Sequence changes in a nanobody designed against prephenate dehydrogenase

The target is prephenate dehydrogenase from Parashewanella, possibly just one domain of it: MSYQKVLEQIHQNLQLAYRKAIDLDSQLDGLKQEGKGKFSQIFNEDMGFVTKSNRFKPYVLELVEEFEELKQMPNLAESDITEIVARLGVVLQTQQAFKQQVK

The starting nanobody, numbered sequentially rather than by an antibody scheme: EVQLVESGGGLVQPGGSLRLSCAASGSTFRIYNLAWYRQAPGKGRELVAGILSNGGTQYADSVKGRFTISRDNAKNTLYLQMNSLRPEDTAVYYCAFLALSLGDLLLQDYWGQGTLVTVSS

Folding the sequences together gives this model.
């Protein structure tokens, strides 16, 4: 089975998630300087990542590393795709939820 | 082309239950994150529930504990079990075949036509 379309979609969404991470991490830094560190609590939940961080960029970079490894696999399995798609969904949703809270 | 067809809407009294279904055509149902959105008249669309490609679920605070999202990959069907319905749940409900995002409108390609749920005494 060819996964080329979904790999292109993962790539595009990783680029989006990275751009959002830069912007939102800057907002998190500003909020901490104002004494409003409570917004970092969105990272307290188990996100299913090896990374543990109070910023978005490290989570996106973990997915980027996994995506690059996945692209080089000679026998790409559907389970490899579903796992990265699920975790990318978690990151994007968390970014959206944070953005809605801080307006 | 992917087509999504919602069904199961209707008129129900407060406290009642409905089960929505979304039948999908297409070969890639299993690998995408899926969601239910709703839109009340004159309001914006809001995420109701999402289900990740690995089975993880999430819910809007307003429906948590009352609604259950599920998927049957063998039948290419997404479900929403709605219990303890309230008048504020009245809306057109849409299933969405969102490639990689549950809360972002980057992918407008795959939306159903919607099914109306009316909760009224």
């Amino acid at each position: 089975m060819s996964y080329q379309k979904v790999l292109e979609q993962i790539h595009q969404n990783l680029q989006l998630a990275y751009r959002k991470a830069i912007d939102l991490d800057s907002q998190l830094d500003g909020l901490k300087q104002e004494g409003k560190g409570k917004f970092s609590q969105i990272f307290n939940e188990d996100m299913g990542f090896v990374t543990k961080s109070n910023r978005f960029k490290p989570y996106v970079l973990e997915l980027v590393e996994e995506f690059e490894e996945l692209k080089q696999m000679p026998n790409l399995a559907e389970s490899d795709i579903t796992e990265i798609v699920a975790r990318l969904g978690v990151v994007l949703q968390t970014q959206q939820a944070f953005k809605q809270q801080v307006k | 082309e992917v087509q999504l067809v919602e069904s199961g809407g209707g008129l129900v009294q407060p406290g009642g239950s409905l089960r929505l279904s979304c039948a999908a055509s297409g070969s890639t149902f299993r690998i995408y994150n899926l969601a239910w959105y709703r839109q009340a008249p004159g309001k914006g669309r809001e995420l109701v529930a999402g289900i990740l490609s690995n089975g993880g679920t999430q819910y809007a605070d307003s429906v948590k504990g009352r609604f259950t999202i599920s998927r049957d990959n063998a039948k290419n069907t997404l479900y929403l079990q709605m219990n303890s319905l309230r008048p504020e749940d009245t809306a057109v409900y849409y299933c969405a075949f969102l490639a990689l995002s549950l809360g972002d409108l980057l992918l407008q390609d795959y939306w159903g036509q919607g099914t109306l749920v009316t909760v009224s005494s």

All structures and outcomes here come from computer prediction, and none has been measured.

We begin with L52I in the binder's CDR2, where the leucine only grazes target A86 and V90. Against the starting design, our first parent, predicted binding is far weaker. The variant cannot be placed reliably on the target. Since the two side chains are equal in size, the site may dislike branching next to the backbone.

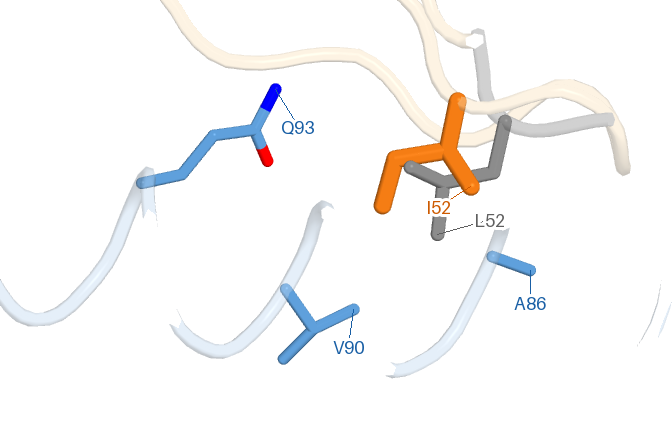
L52I near target A86, V90 and Q93, with the old side chain gray, the new one orange and target residues blue. These views use one predicted model apiece and draw its polar contacts as dashes; the description keeps to bonds found in a majority of the models.

Consider next Q58T+G103L+D104Q. In CDR2, Q58 lies against target Q93 and hydrogen-bonds to it; in CDR3, G103 has no regular partner and D104 brushes target L16 and K20. Relative to the parent, predicted affinity is sharply lowered. No dependable pose emerges, and the cost could lie in a lost hydrogen bond, a stiffer loop or the missing charge.

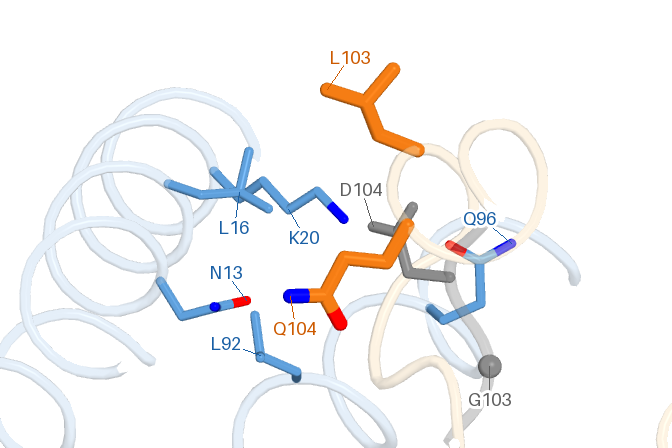
G103L and D104Q, overlaid on the parent's pose, near target L16, K20 and Q96.

Round three makes the single swap D104S, removing the acid beside target L16 and K20. On this target it is a probable impairment, and a large one. The binding mode becomes uncertain. The aspartate seems to matter more than its light contact suggests, perhaps through attraction to the lysine.

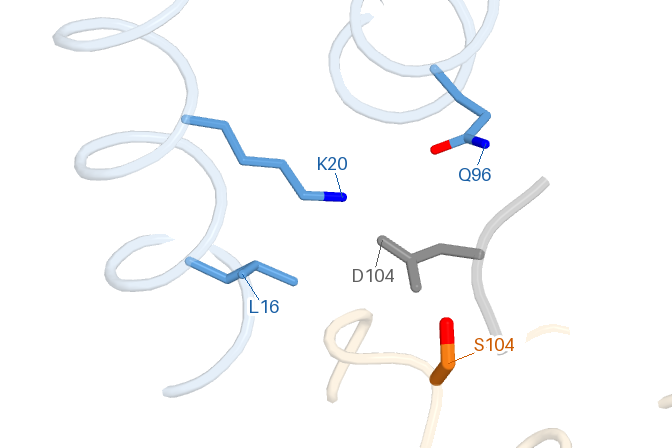
D104S, overlaid on the parent's pose, with target L16, K20 and Q96.

The binder is then altered by G103R, at a glycine that makes no consistent contact. Its modelled grip is loosened, and there is no trustworthy structure to inspect. The loop may need glycine's flexibility, or lack room for a large side chain.

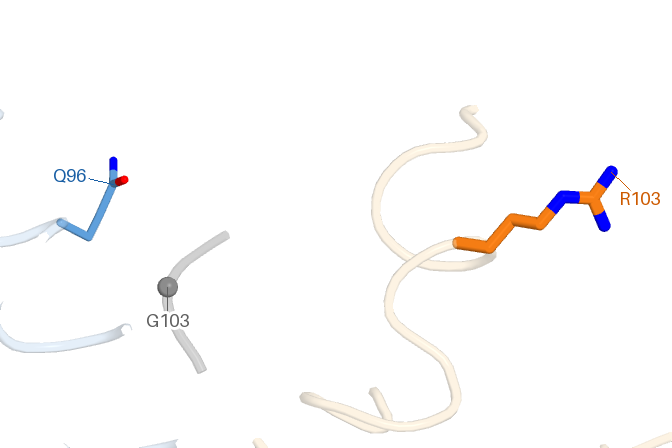
G103R, overlaid on the parent's pose, with target Q96.

S53A takes the hydroxyl off a CDR2 serine that rests on target T82 and hydrogen-bonds to the backbone of target T82 and A86. The variant performs better than the parent in the prediction and takes its place. The alanine sits against target T82 and V85, so a small nonpolar group apparently suits this helical surface better than a hydroxyl, which must shed water to make its bonds.

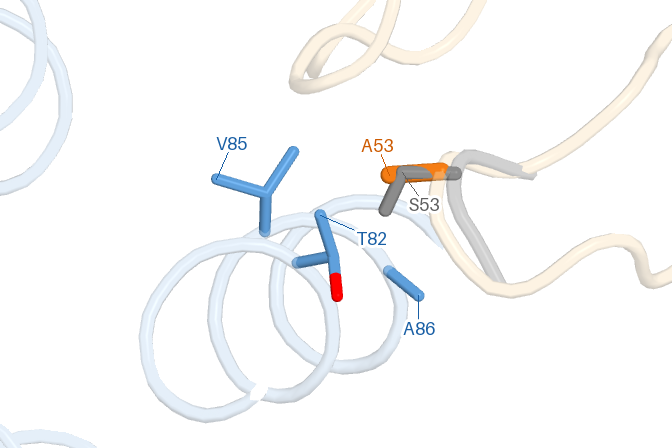
S53A with target T82, V85 and A86.

Round six tries Y32F+D104W. Y32, in CDR1, leans on target Q9 and hydrogen-bonds to it, while D104 now forms a salt bridge with target K20. The pair is predicted to strongly disfavor complex formation. No clear arrangement is found; each swap removes a polar group, and either loss could be responsible.

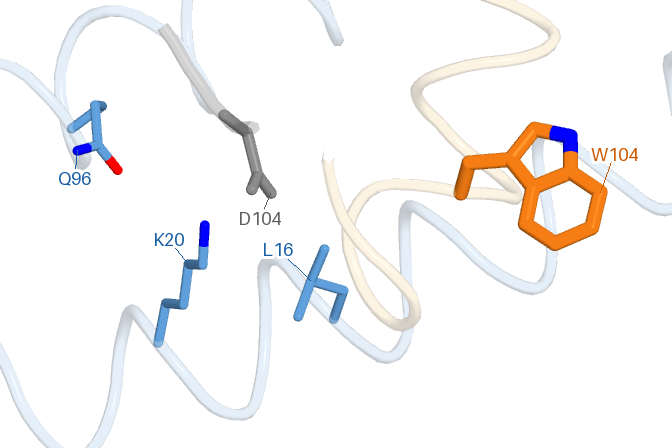
D104W, overlaid on the parent's pose, with target L16, K20 and Q96.

L100I+S101N changes two CDR3 neighbors: L100 touches target N13 and V85, and S101 touches target L92. Compared with the parent, predicted binding is stronger, and both swaps are kept. I100 makes a backbone hydrogen bond to target N13, while N101 just reaches target Q9 and N13. Binder L98 picks up target Q93, and binder I31 lets go of target I81. The loop seems to settle differently, though neither swap can be credited alone.

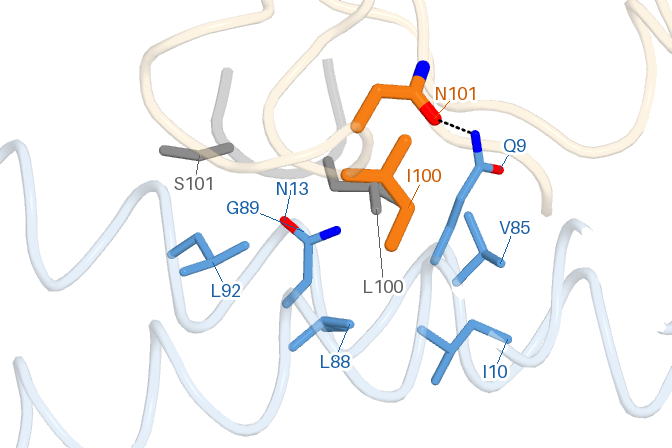
L100I+S101N among target Q9, N13, V85, L88 and L92.

Now consider A99T+N101T. A99 lies against target L92, and N101 has only its glancing contacts with target Q9 and N13. Computed affinity falls far below the parent's, with no convincing pose. Three consecutive beta-branched residues at positions 99 to 101 may restrict the loop too much.

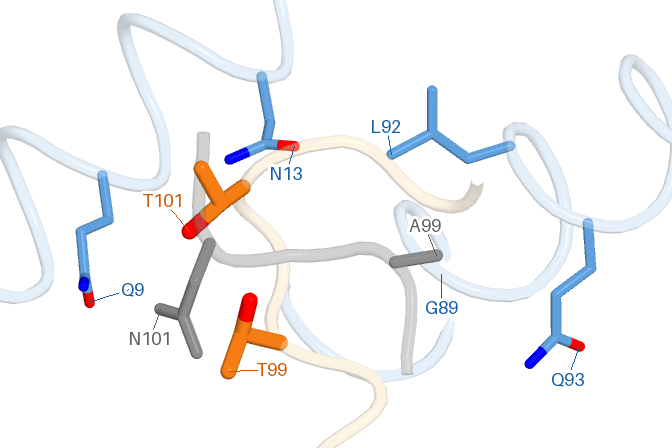
A99T+N101T with target Q9, N13, G89, L92 and Q93.

I31L reshapes a CDR1 side chain nestled among target V6, E78 and T82. The prediction is a severe impairment. The variant finds no settled position, which suggests that in this background, matching isoleucine's size and hydrophobicity is not enough.

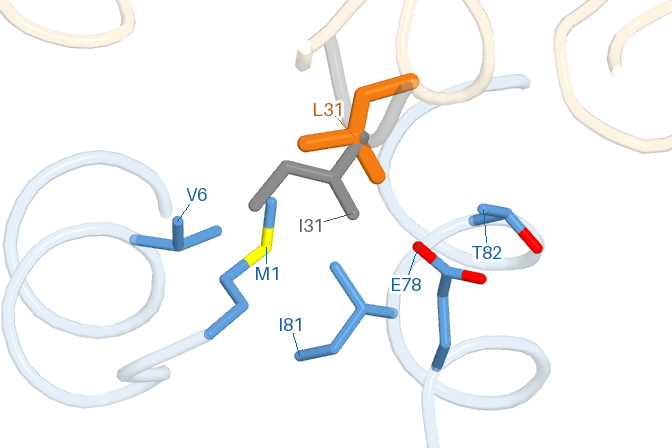
I31L with target V6, E78, I81 and T82.

In round ten the binder is altered by Y32H+A53L. Y32 contacts target V6 and Q9, hydrogen-bonding to the latter, and A53 fits against target T82 and V85. The predicted grip is greatly loosened, and the new contacts cannot be read. Leucine may be too bulky for the alanine's site, though the histidine could also be at fault.

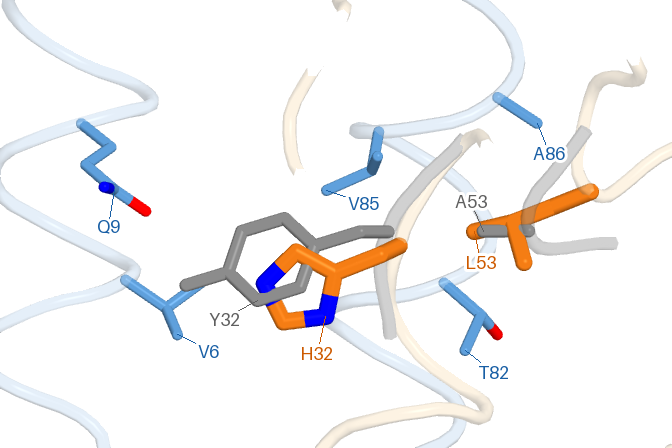
Y32H+A53L with target V6, Q9, T82 and V85.

N33T+A53D replaces that same alanine along with a CDR1 asparagine that rests on target V85 and hydrogen-bonds to its backbone. The variant fares far worse than the parent in the calculation and yields no reliable complex. Threonine may not reach the backbone, and aspartate would press a charge against a largely nonpolar patch.

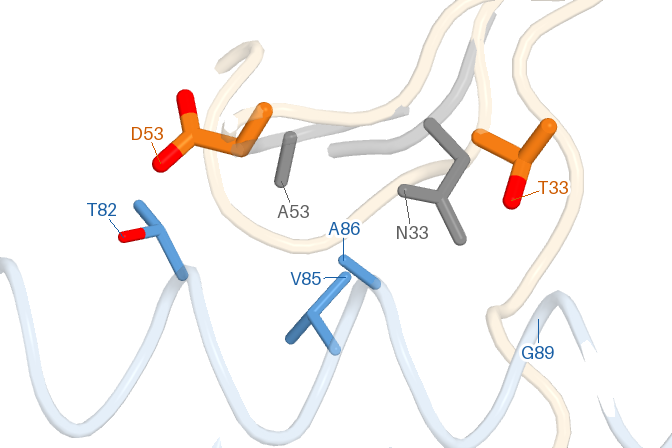
N33T+A53D, overlaid on the parent's pose, with target T82, V85, A86 and G89.

Next is N101S+D104T. N101 skims target Q9 and N13, and D104 has no stable partner in this parent. The pair is expected to disfavor complex formation. The restored serine grazes target L92, and T104 makes no lasting contact. Binder Q58 gains a hydrogen bond to target Q93 as binder Y32 leaves target V6. These small shifts do not explain the decline.

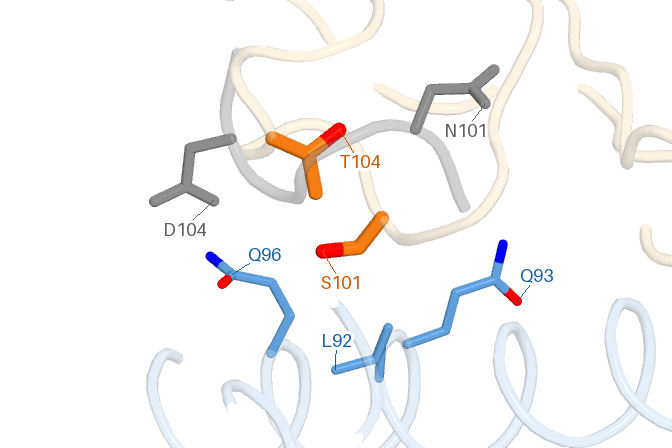
N101S+D104T, with the parent overlaid on the variant's pose, near target L92, Q93 and Q96.

Round thirteen is I31L+L105N+L106Q. I31 still sits among target V6, E78 and T82, while the two CDR3 leucines have no consistent hold on the target. Against the parent, modelled binding is stronger, and all three swaps go forward. L31 touches target Y3, V6 and E78, and N105 and Q106 stay unengaged. Binder Q58 regains its hydrogen bond to target Q93, and binder L102 meets target Q9. Since I31L alone did badly on this same parent, the difference comes from one or both polar swaps, perhaps through a change in how CDR3 lies.

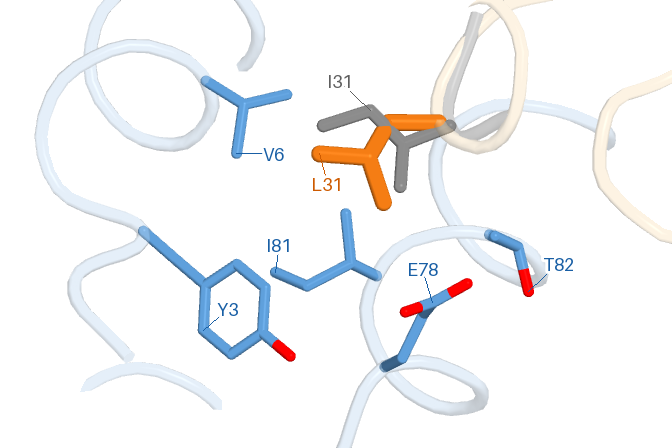
I31L with target Y3, V6, E78, I81 and T82.

Take L31F+L102M, starting from L31 against target Y3, V6 and E78, and L102 against target Q9. Predicted affinity is raised, and this becomes the parent. F31 keeps the leucine's partners and adds target I81 and T82, while M102 spans target Q9 and V85. Binder T28 gains target V6; binder Y32 loses that contact and its hydrogen bond to target Q9, and binder I100 leaves target V85. Both new side chains bridge two target helices, so either could be helping by filling the space between them.

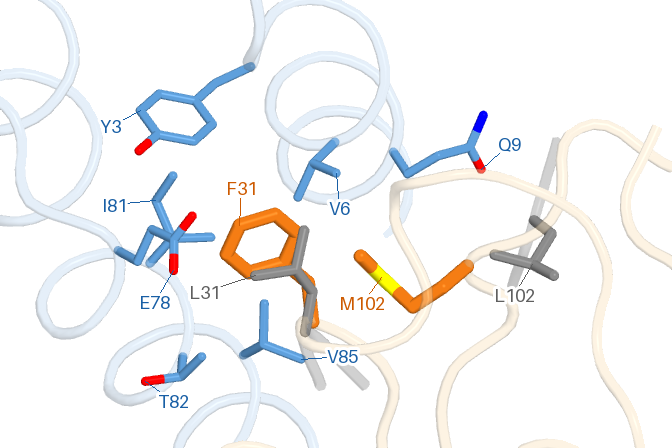
L31F+L102M with target Y3, V6, Q9, E78, I81, T82 and V85.

R30D+A99M+I100T involves two loops. In CDR1, R30 forms a salt bridge with target E78; in CDR3, A99 lies on target G89 and Q93, and I100 on target N13, L88 and L92. The calculation points to a major impairment. D30 puts a negative charge beside target E78, M99 reaches target L92, Q93 and Q96, and T100 only brushes target N13 and L92. Charge repulsion and lost hydrophobic packing are both plausible causes.

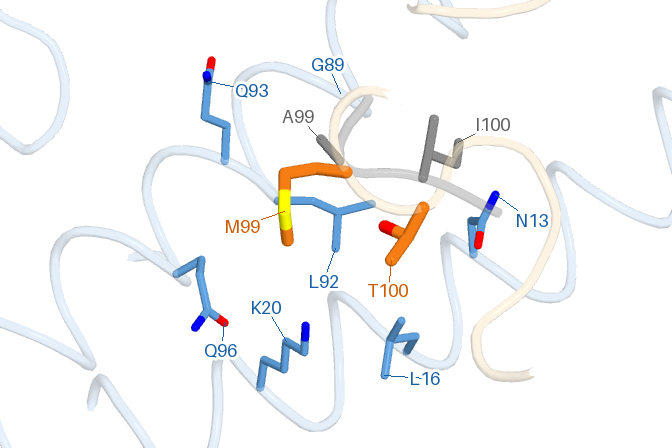
A99M and I100T with target N13, G89, L92, Q93 and Q96.

The binder is next altered by L98Y+D104Y. L98 rests on target Q93, and D104 now makes its salt bridge with target K5. The computed grip is much looser. Y98 keeps that contact and adds a hydrogen bond, but Y104 merely grazes target L16. Binder I100 trades its packing against target L88 and L92 for a backbone hydrogen bond to target N13, and binder M102 loses target Q9. The new hydrogen bonds apparently cannot repay the lost salt bridge and packing.

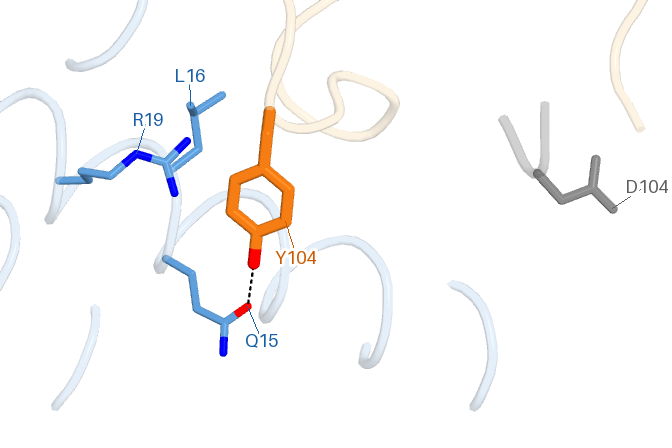
D104Y, with the parent overlaid on the variant's pose, near target Q15, L16 and R19.

N33D+L98I replaces the asparagine bonded to the backbone of target V85 and the leucine lying on target Q93. The variant is predicted to perform far worse than the parent, and its placement is unresolved. Aspartate lacks the amide's hydrogen-bond donor, which may be the trouble, but the isoleucine's share is unknown.

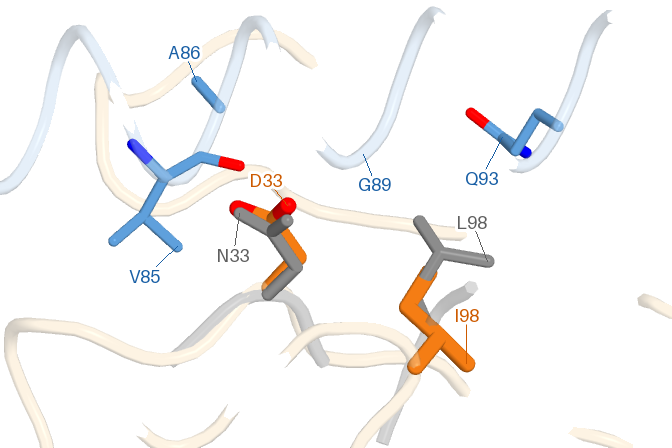
N33D+L98I, overlaid on the parent's pose, with target V85, A86, G89 and Q93.

Round eighteen brings N54L+D104W. N54, in CDR2, hydrogen-bonds to target E83 and touches target A86, while D104 pairs with target K5. By the prediction, these swaps heavily disfavor complex formation. No credible pose results, possibly because neither hydrophobic replacement can keep its predecessor's polar interaction.

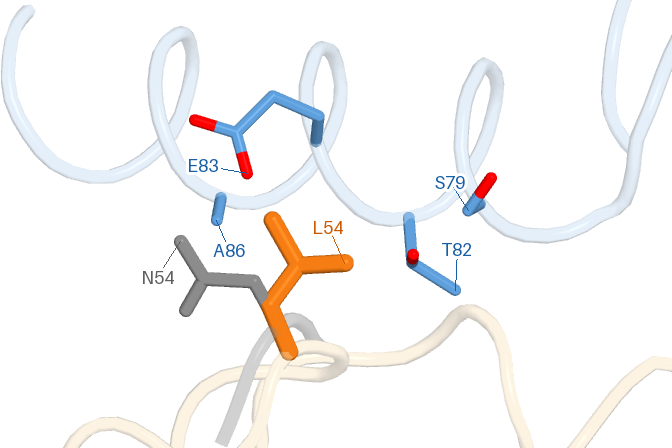
N54L, overlaid on the parent's pose, with target S79, T82, E83 and A86.

L52D puts an acid in place of the leucine that now rests on target A86. Against the parent, expected binding is far weaker. D52 still touches target A86, binder N54 gains a hydrogen bond to target T82, and binder I100 gains target Q9 and I10. However, binder L98, A99 and I100 lose target Q93, G89 and L92, respectively. A charge on this nonpolar spot is probably costly, and the disturbance seems to spread to CDR3.

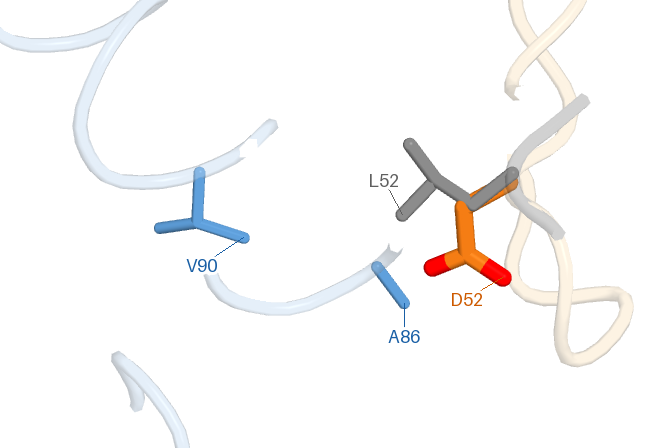
L52D with target A86 and V90.

The best design comes from round fourteen and carries I31F+S53A+L100I+S101N+L102M+L105N+L106Q. It is predicted to bind far better than the start, with a confidently modelled interface: EVQLVESGGGLVQPGGSLRLSCAASGSTFRFYNLAWYRQAPGKGRELVAGILANGGTQYADSVKGRFTISRDNAKNTLYLQMNSLRPEDTAVYYCAFLAINMGDNQLQDYWGQGTLVTVSS

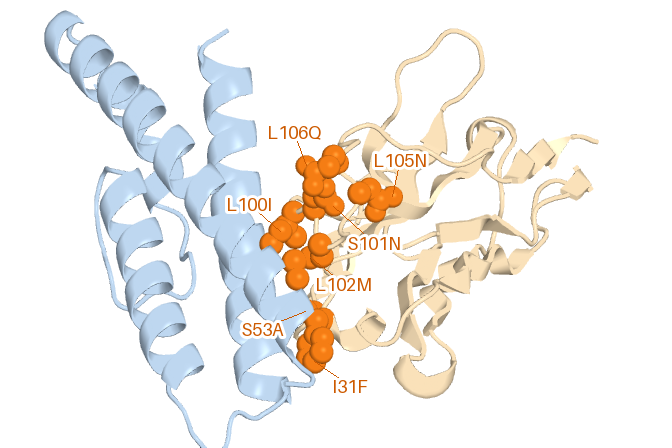
The final complex, with the target pale blue, the binder pale orange and side chains that differ from the start as orange spheres.

What the predictions favor on this target is closely fitted nonpolar packing across its helices. In the binder, that means alanine at 53 against target T82 and V85, the only gain traced to a single swap, and leucine at 52 beside target A86. The best combination also has phenylalanine at 31 reaching from target Y3 and V6 to I81 and T82, isoleucine at 100 on target L88 and L92, and methionine at 102 between target Q9 and V85, with binder L98 and A99 against target Q93.

Around that packing, the favored design keeps binder R30 paired with target E78, and binder N33, N54 and Q58 hydrogen-bonded to the target's V85 backbone, E83 and Q93, though these four were only ever changed alongside other swaps. The predictions also favor glycine at binder position 103, aspartate at 104 within reach of a target lysine, and polar residues at 105 and 106 taken as a pair. They argue against isoleucine or an acid at 52 and, less directly, against bulk or charge at 53, acids at 30 or 33, and threonines at 99 to 101.